A protein surface that mixes hydrophobic side chains with acids and bases poses a chemical problem: a binder has to cover the nonpolar atoms while compensating any charged group that it strips of water. The site considered here, on a HigA family addiction module antidote protein from Bacteroidota, was such a surface, and the binder was a nanobody. All structures and binding effects described here came from computation, and none was measured.

Target sequence: MNRKIKHNTHPGELFREEIINAYGLTITEVAEMLGVTRPAISNLVNEKAGMSPMMALRIAKVFGGNAALWVRMQATYDLREAESNWENIKLKPYKQAQIA

Starting nanobody: EVQLVESGGGVVQPGGSLRLSCAASGFTISEYITYWYRQAAGIERELIASITFLGNTRYVDSVKGRFTISRDNSENTMYLQMNSLRAEDTGLYYCARTELYGSSYRPRRPEGLDYWGQGTLVTVSS

Computed backbone of the complex, before any changes:
């Protein structure tokens, strides 16, 4: 059932598709434009590294958009990845206050 | 509350033009990927256009060159300018939004569109 599992989009997928592919850029060109190493870009676009806040700032400065969006997207990705293992963890809630 | 409200539909002759609006509330439209879909009678909804938070736009082949998606961030509203309308463009037009910040984004087949408007009817007939 396709509705049971939503695609968990890594920020690297969006960066690859909406910037690199959309603008016809090479990894080398993007690394130079962003002032980072080629491996830093390669790891991001291959989803081997996460979107750091500094990278988000560089991308927003050069390509536009809002750096906070990239950071929030990474946080969402990380949470969804962690949730795949969550049901194996058995924890008891601490006493929750009932607030009048 | 997240809401999307379409407007601007109507009856138009073949070759005519319409501009649809999608007013967003409860979220900032420029922070999401938003989509236009249409639905002809008896057919599943069809993706026709999208706009990302970078402003990149995409269109299906059947509307390329005739339709233009845009947005006005100060009015928190997305638009679809439809020109050179044909009978086959008749249908209900919906706007839709991803669940969170593009996290369910896929370039060609978006998933996780949990927020939809009610639709606005476009009828192209002579």
């Amino acid at each position: 059932m396709n509705r049971k599992i939503k695609h968990n989009t890594h920020p690297g997928e969006l960066f690859r598709e909406e910037i690199i592919n959309a603008y016809g850029l090479t990894i080398t060109e993007v690394a130079e434009m962003l002032g980072v190493t080629r491996p830093a870009i390669s790891n991001l676009v291959n989803e081997k590294a996460g979107m750091s806040p500094m990278m988000a700032l560089r991308i927003a400065k050069v390509f536009g958009g809002n750096a906070a969006l990239w950071v929030r997207m990474q946080a969402t990705y990380d949470l969804r990845e962690a949730e795949s293992n969550w049901e194996n963890i058995k924890l008891k809630p601490y006493k929750q206050a009932q607030i009048a | 509350e997240v809401q999307l409200v379409e407007s601007g539909g109507g009856v138009v002759q073949p070759g005519g033009s319409l501009r649809l609006s999608c007013a967003a509330s409860g979220f900032t439209i420029s922070e999401y990927i938003t989509y236009w879909y249409r639905q002809a009678a008896g057919i599943e909804r069809e993706l026709i256009a999208s706009i990302t938070f970078l402003g990149n736009t995409r269109y299906v082949d059947s509307v390329k060159g005739r339709f233009t998606i845009s947005r006005d961030n100060s009015e928190n509203t997305m638009y679809l300018q439809m020109n050179s309308l044909r009978a086959e463009d008749t249908g209900l037009y919906y706007c839709a939004r991803t669940e969170l910040y593009g996290s369910s984004y896929r370039p060609r087949r978006p998933e996780g569109l949990d927020y939809w408007g009610q639709g606005t009817l476009v009828t192209v007939s002579s």

Numbering ran sequentially along each chain, without an antibody scheme. In the starting model, the binder's CDR2 loop lay against target L14, E18, I19, Y23, L69, W70 and M73. Binder E31 in CDR1 paired with target R72, while CDR3 reached across to target H7, T9 and R80. Each variant was built on and compared with the best design so far, called the parent sequence.

With F to I at position 53, the binder's affinity was predicted to fall. Binder F53 in CDR2 had rested among target L14, L69, W70 and M73, and the variant could not be placed reliably on the target. Isoleucine kept the hydrophobic character, so the cluster probably favored the size and flat face of the ring.

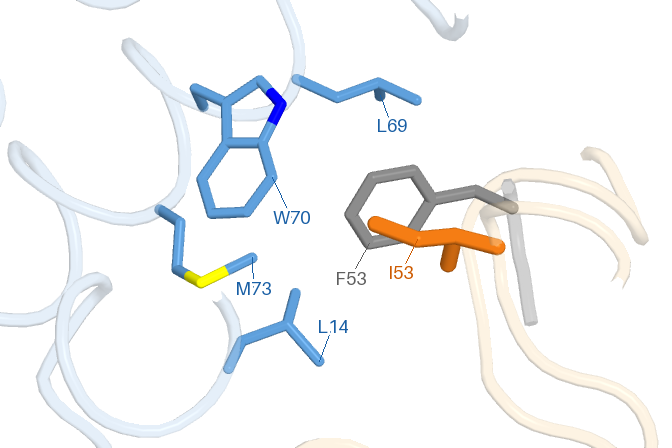
F to I at position 53 beside target L14, L69, W70 and M73, with the old side chain gray, the new one orange and target residues blue. These views use one predicted model apiece and draw its polar contacts as dashes; the discussion ignores those that don't recur across predictions.

The variant with R to I at position 58 and Y to R at position 101, set against the parent sequence, was predicted to bind more weakly. Binder R58 in CDR2 had formed a salt bridge with target E18, and binder Y101 in CDR3 had leaned on target L69 and R72. No dependable pose emerged. Removing a charge pair or bringing arginine near target R72 could each have been costly.

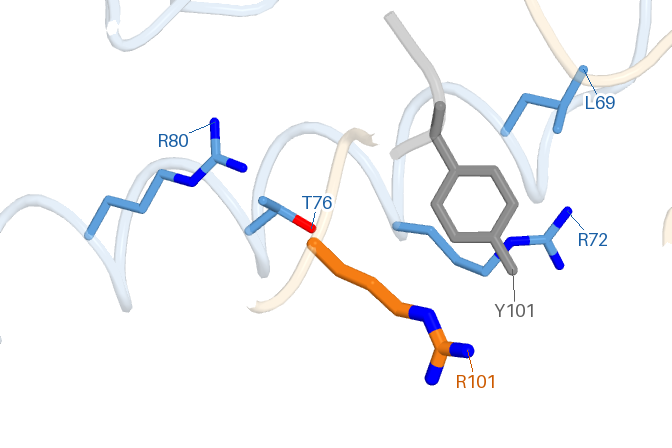
Y to R at position 101, overlaid on the earlier pose, with target L69, R72, T76 and R80.

For L to S at position 100 together with G to D at position 112, predicted binding was higher. In CDR3, binder L100 had only grazed target T76, and serine just brushed target T9 and R80, while position 112 had no lasting contact in either form. The pose shifted: binder S104 gained hydrogen bonds to target E13, and binder Y105 left target L14. The benefit may therefore have come indirectly through loop shape, and neither substitution could be credited alone. Both entered the parent sequence.

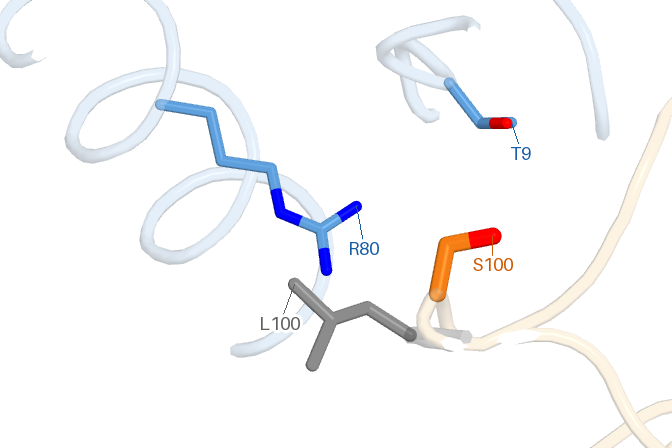
L to S at position 100, with the old binder overlaid on the new pose, near target T9 and R80.

When the binder carried F to R at position 53 and S to R at position 104, its computed affinity fell sharply. Binder F53 had occupied the hydrophobic cluster, and binder S104 in CDR3 had touched target E13 and E17. The variant had no trustworthy placement. Burying a charge among nonpolar residues was a plausible penalty, although the second arginine may have contributed.

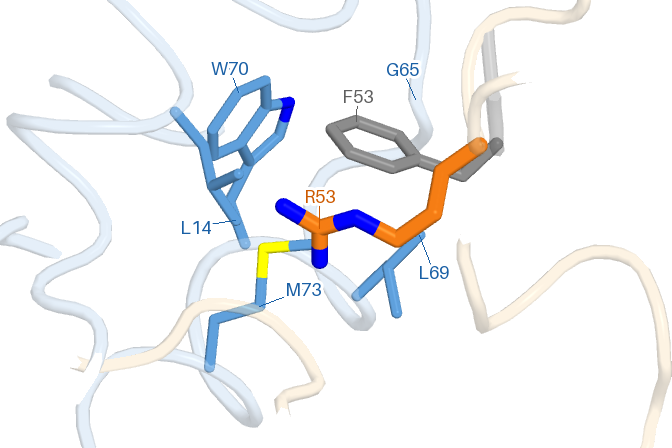
F to R at position 53, overlaid on the earlier pose, with target L14, L69, W70 and M73.

Compared with the parent sequence, the variant with S to E at position 100 and Y to S at position 101 was modelled as the weaker binder. Glutamate reached target T76, but serine only skimmed the helix where binder Y101 had covered target L69, M73 and T76. The pose moved, and the salt bridges from binder E31 to target R72 and binder E99 to target R80 disappeared. Lost aromatic coverage offered one explanation, though it was not tested separately here.

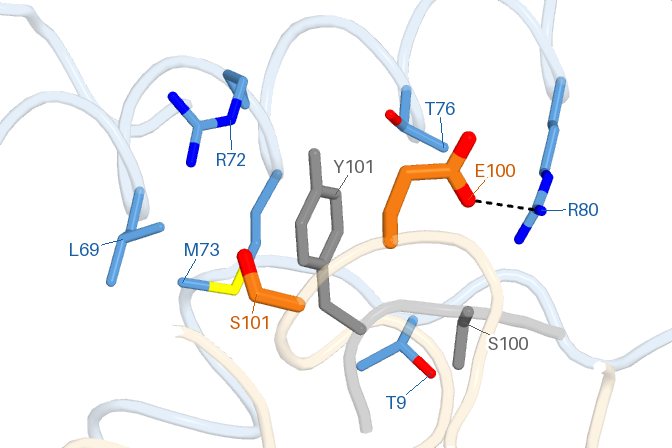
S to E at position 100 and Y to S at position 101, with target L69, R72, M73, T76 and R80.

For Y to H at position 105, predicted binding was about steady. In this parent sequence the CDR3 tyrosine made only glancing contact with target H7 and E13, and histidine made none that persisted. There was apparently little to lose, and tyrosine stayed.

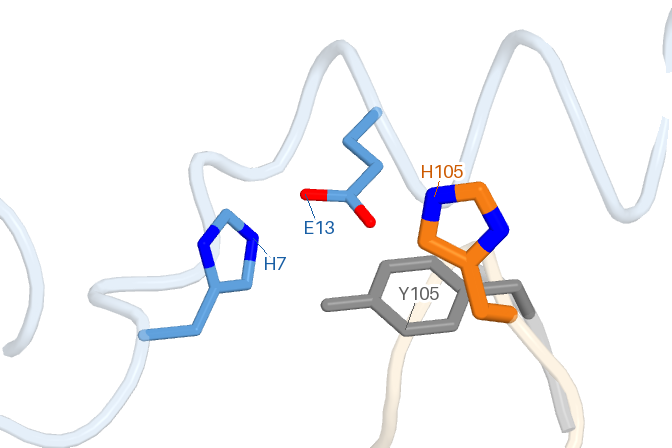
Y to H at position 105, with target H7 and E13.

Once the binder carried G to Y at position 102, its predicted affinity rose. This CDR3 glycine had offered a backbone hydrogen bond to target T9, whereas tyrosine lay against target H7 and hydrogen-bonded to its backbone. Binder Y101 took over the bond to target T9, and binder S104 gained bonds to target E18, although binder R58 and E99 lost their salt bridges. A ring tipped with a hydroxyl seemed well suited to a target loop offering both histidine and accessible backbone. The substitution was carried forward.

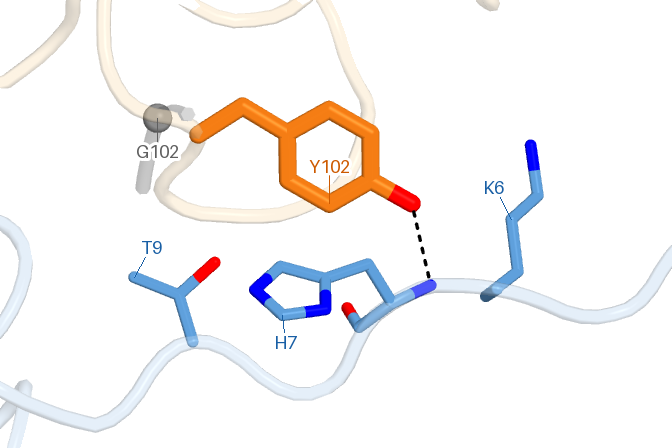
G to Y at position 102, with target K6, H7 and T9.

The variant with L to S at position 54 was expected to bind far more weakly than the parent sequence. Binder L54 in CDR2 had nestled against target E18, I19 and G64, and with serine the model found no convincing pose. A short polar side chain probably left this patch unfilled, suggesting that binder L54 and F53 together formed a hydrophobic anchor.

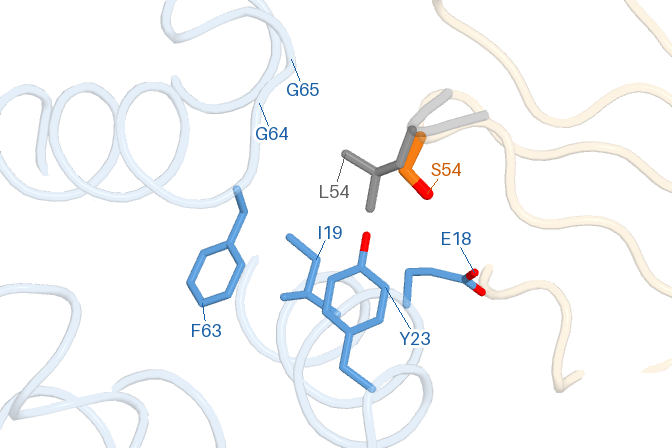
L to S at position 54, with target E18, I19, Y23, F63 and G64.

For S to D at position 104 with R to I at position 106, computed binding was much lower. Binder S104 had hydrogen-bonded to target E18, while binder R106, also in CDR3, had bonded to target H7 and paired with target E13. Aspartate merely grazed target H7 and T9, isoleucine found no stable partner, and binder Y102 lost its hold on target H7. Adding an acid and removing a base beside target glutamates was probably unfavorable, but the two effects could not be separated.

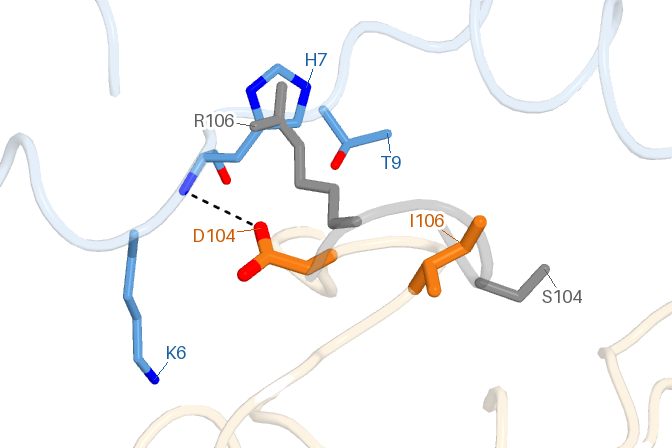
S to D at position 104 and R to I at position 106, with the old binder overlaid on the new pose, near target K6, H7 and T9.

With S to R at position 104 alone, affinity was predicted to fall. The serine's hydrogen bonds to target E18 gave way to a faint contact with target E13, and binder Y102 and R106 lost their hydrogen bonds to target H7. Complementary charge was thus not enough. The position seemed to need a small hydrogen-bonding residue that let its neighbors stay in place.

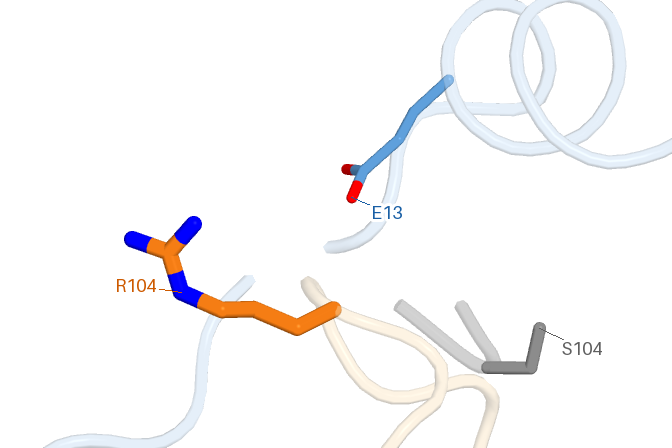
S to R at position 104, with the old binder overlaid on the new pose, near target E13.

Set against the parent sequence, the variant with Y to M at position 102 bound more weakly in the prediction. Methionine turned to target M73 and made a backbone hydrogen bond to target T9, giving up the tyrosine's contacts with target H7. Binder S104 also lost its bonds to target E18. Since both glycine and methionine fared worse than tyrosine, the ring and its hydroxyl probably mattered more than simply having a side chain.

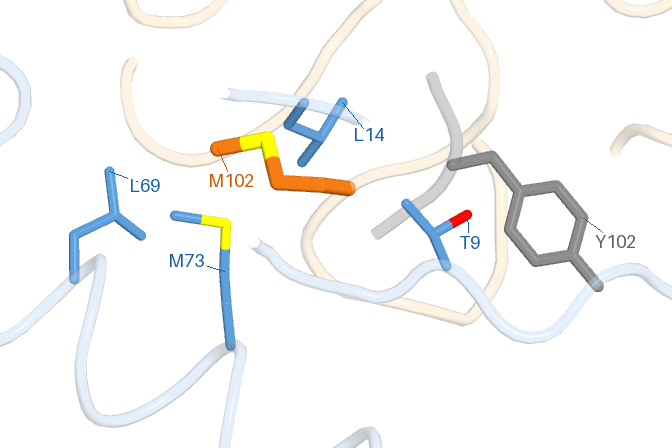
Y to M at position 102, with the old binder overlaid on the new pose, near target T9, L14, L69 and M73.

For Y to I at position 105, modelled binding was lower. Tyrosine had by now settled against target E17, and isoleucine touched target E18 instead. Binder Y102 let go of target H7, and binder S104 lost its backbone bond to target E18. Histidine had been tolerated here in an earlier parent sequence, so the loop may have accommodated a flat ring more easily than a branched side chain.

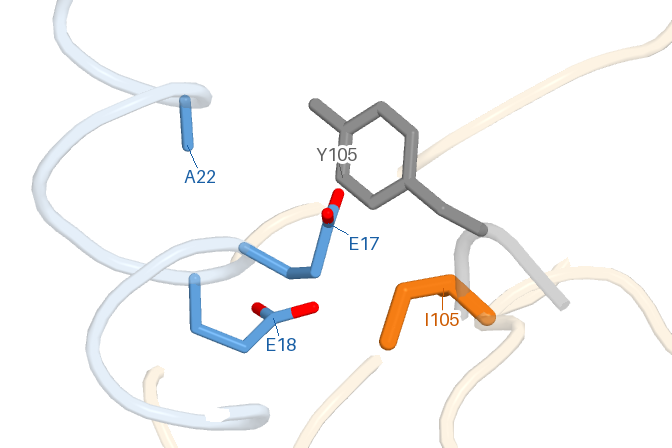
Y to I at position 105, with target E17, E18 and A22.

When the binder carried F to W at position 53, its expected affinity fell. Tryptophan retained the contacts with target L14, L69, W70 and M73 and added target E18. However, binder E31 lost contact with target L69, binder L54 with target E18, and binder Y102 lost its bond to the backbone of target H7. The larger ring apparently fitted only by unsettling other parts of the interface.

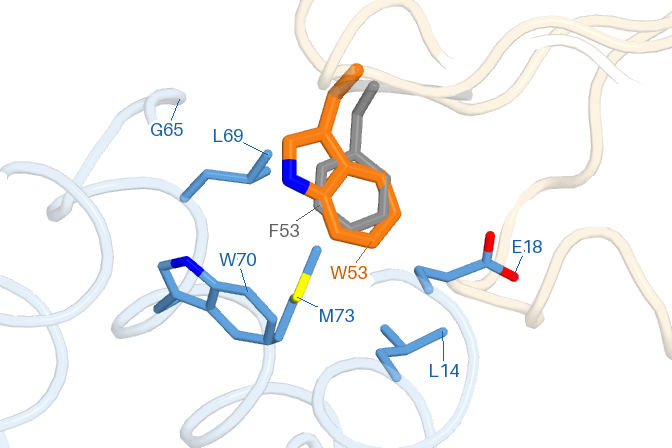
F to W at position 53, with target L14, E18, L69, W70 and M73.

The variant with P to V at position 107, compared with the parent sequence, was predicted to bind more tightly. Neither residue held a lasting contact with the target from this CDR3 position, and the only gain was that neighboring binder R106 settled against target E13. Replacing proline may have relaxed the backbone, but the contacts did not fully explain the result. Valine joined the parent sequence.

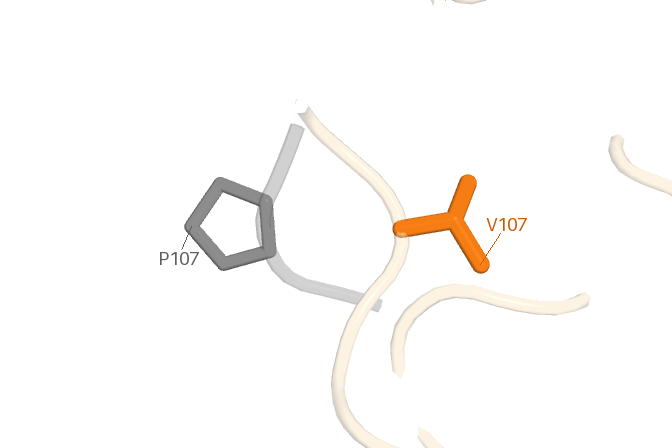
P to V at position 107, with no target residue close enough to be drawn.

For Y to R at position 101 alone, predicted binding was much lower. Arginine still lay against target L69 and M73, but the backbone hydrogen bond to target T9 disappeared, as did the contact of binder L54 with target E18. A positive charge probably suited this nonpolar patch poorly, especially near target R72. That reading agreed with the earlier paired variants that had replaced this tyrosine.

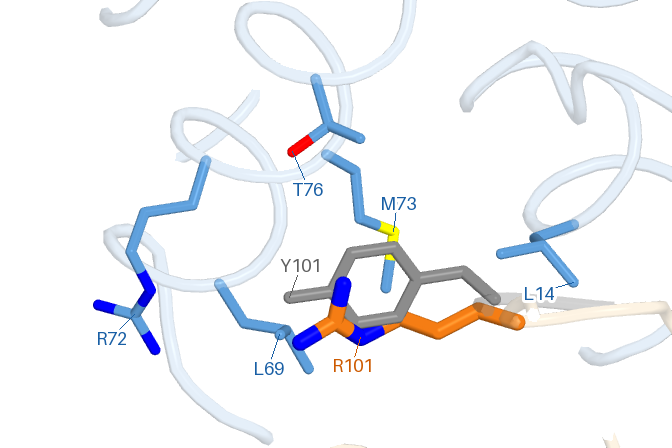
Y to R at position 101, with target L14, L69, R72, M73 and T76.

With S to E at position 104 and R to S at position 106, the binder's computed affinity fell steeply. Glutamate kept none of the serine's bonds to target E18. At position 106, the hydrogen bond to target H7 and salt bridge to target E13 were replaced by a slight touch on the latter. As with the earlier pair at these positions, a more negative loop probably matched the acidic helix badly, though neither substitution was isolated.

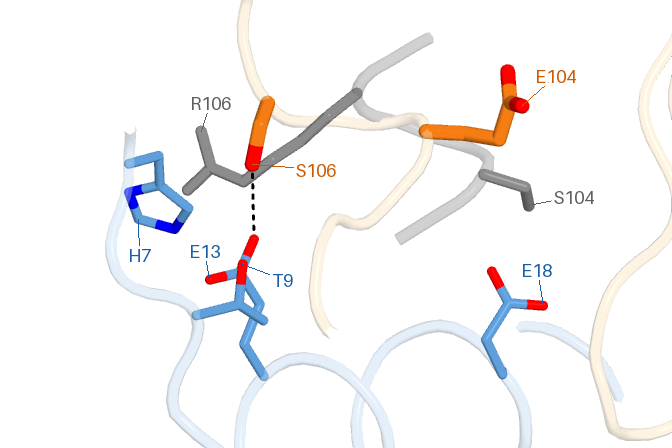
S to E at position 104 and R to S at position 106, with target H7, T9, E13 and E18.

The best design overall carried L to S at position 100, G to Y at position 102, P to V at position 107 and G to D at position 112. It was predicted to bind far better than the start, and its interface was modelled with confidence.

Final nanobody: EVQLVESGGGVVQPGGSLRLSCAASGFTISEYITYWYRQAAGIERELIASITFLGNTRYVDSVKGRFTISRDNSENTMYLQMNSLRAEDTGLYYCARTESYYSSYRVRRPEDLDYWGQGTLVTVSS

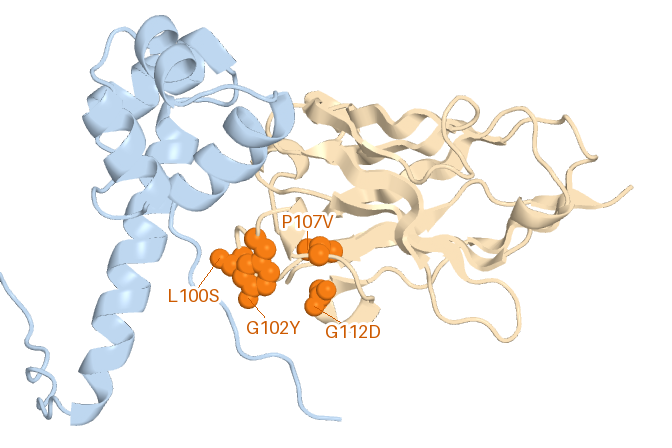
The final complex, with the target pale blue, the binder pale orange and side chains that differ from the start as orange spheres.

The predictions favored a binder with a closely fitted hydrophobic center: F53 against target L69, W70 and M73, L54 against target I19 and G64, and Y101 over target L69 and M73. Beside it, they favored tyrosine at binder position 102 to engage target H7, a small hydrogen-bonding serine at 104 for target E18, and arginine at 106 for target H7 and E13, although that arginine was only replaced in pairs. A ring appeared preferable at binder position 105 and valine outperformed proline at 107, while serine at 100 and aspartate at 112 were supported only jointly. Salt bridges from binder E31, R58 and E99 to target R72, E18 and R80, respectively, completed the modelled interface. The predictions argued against charged or small polar residues in the hydrophobic center, a smaller or larger replacement for binder F53, a long or charged side chain at 104, and changes that made CDR3 more negative where it faced the target's glutamates.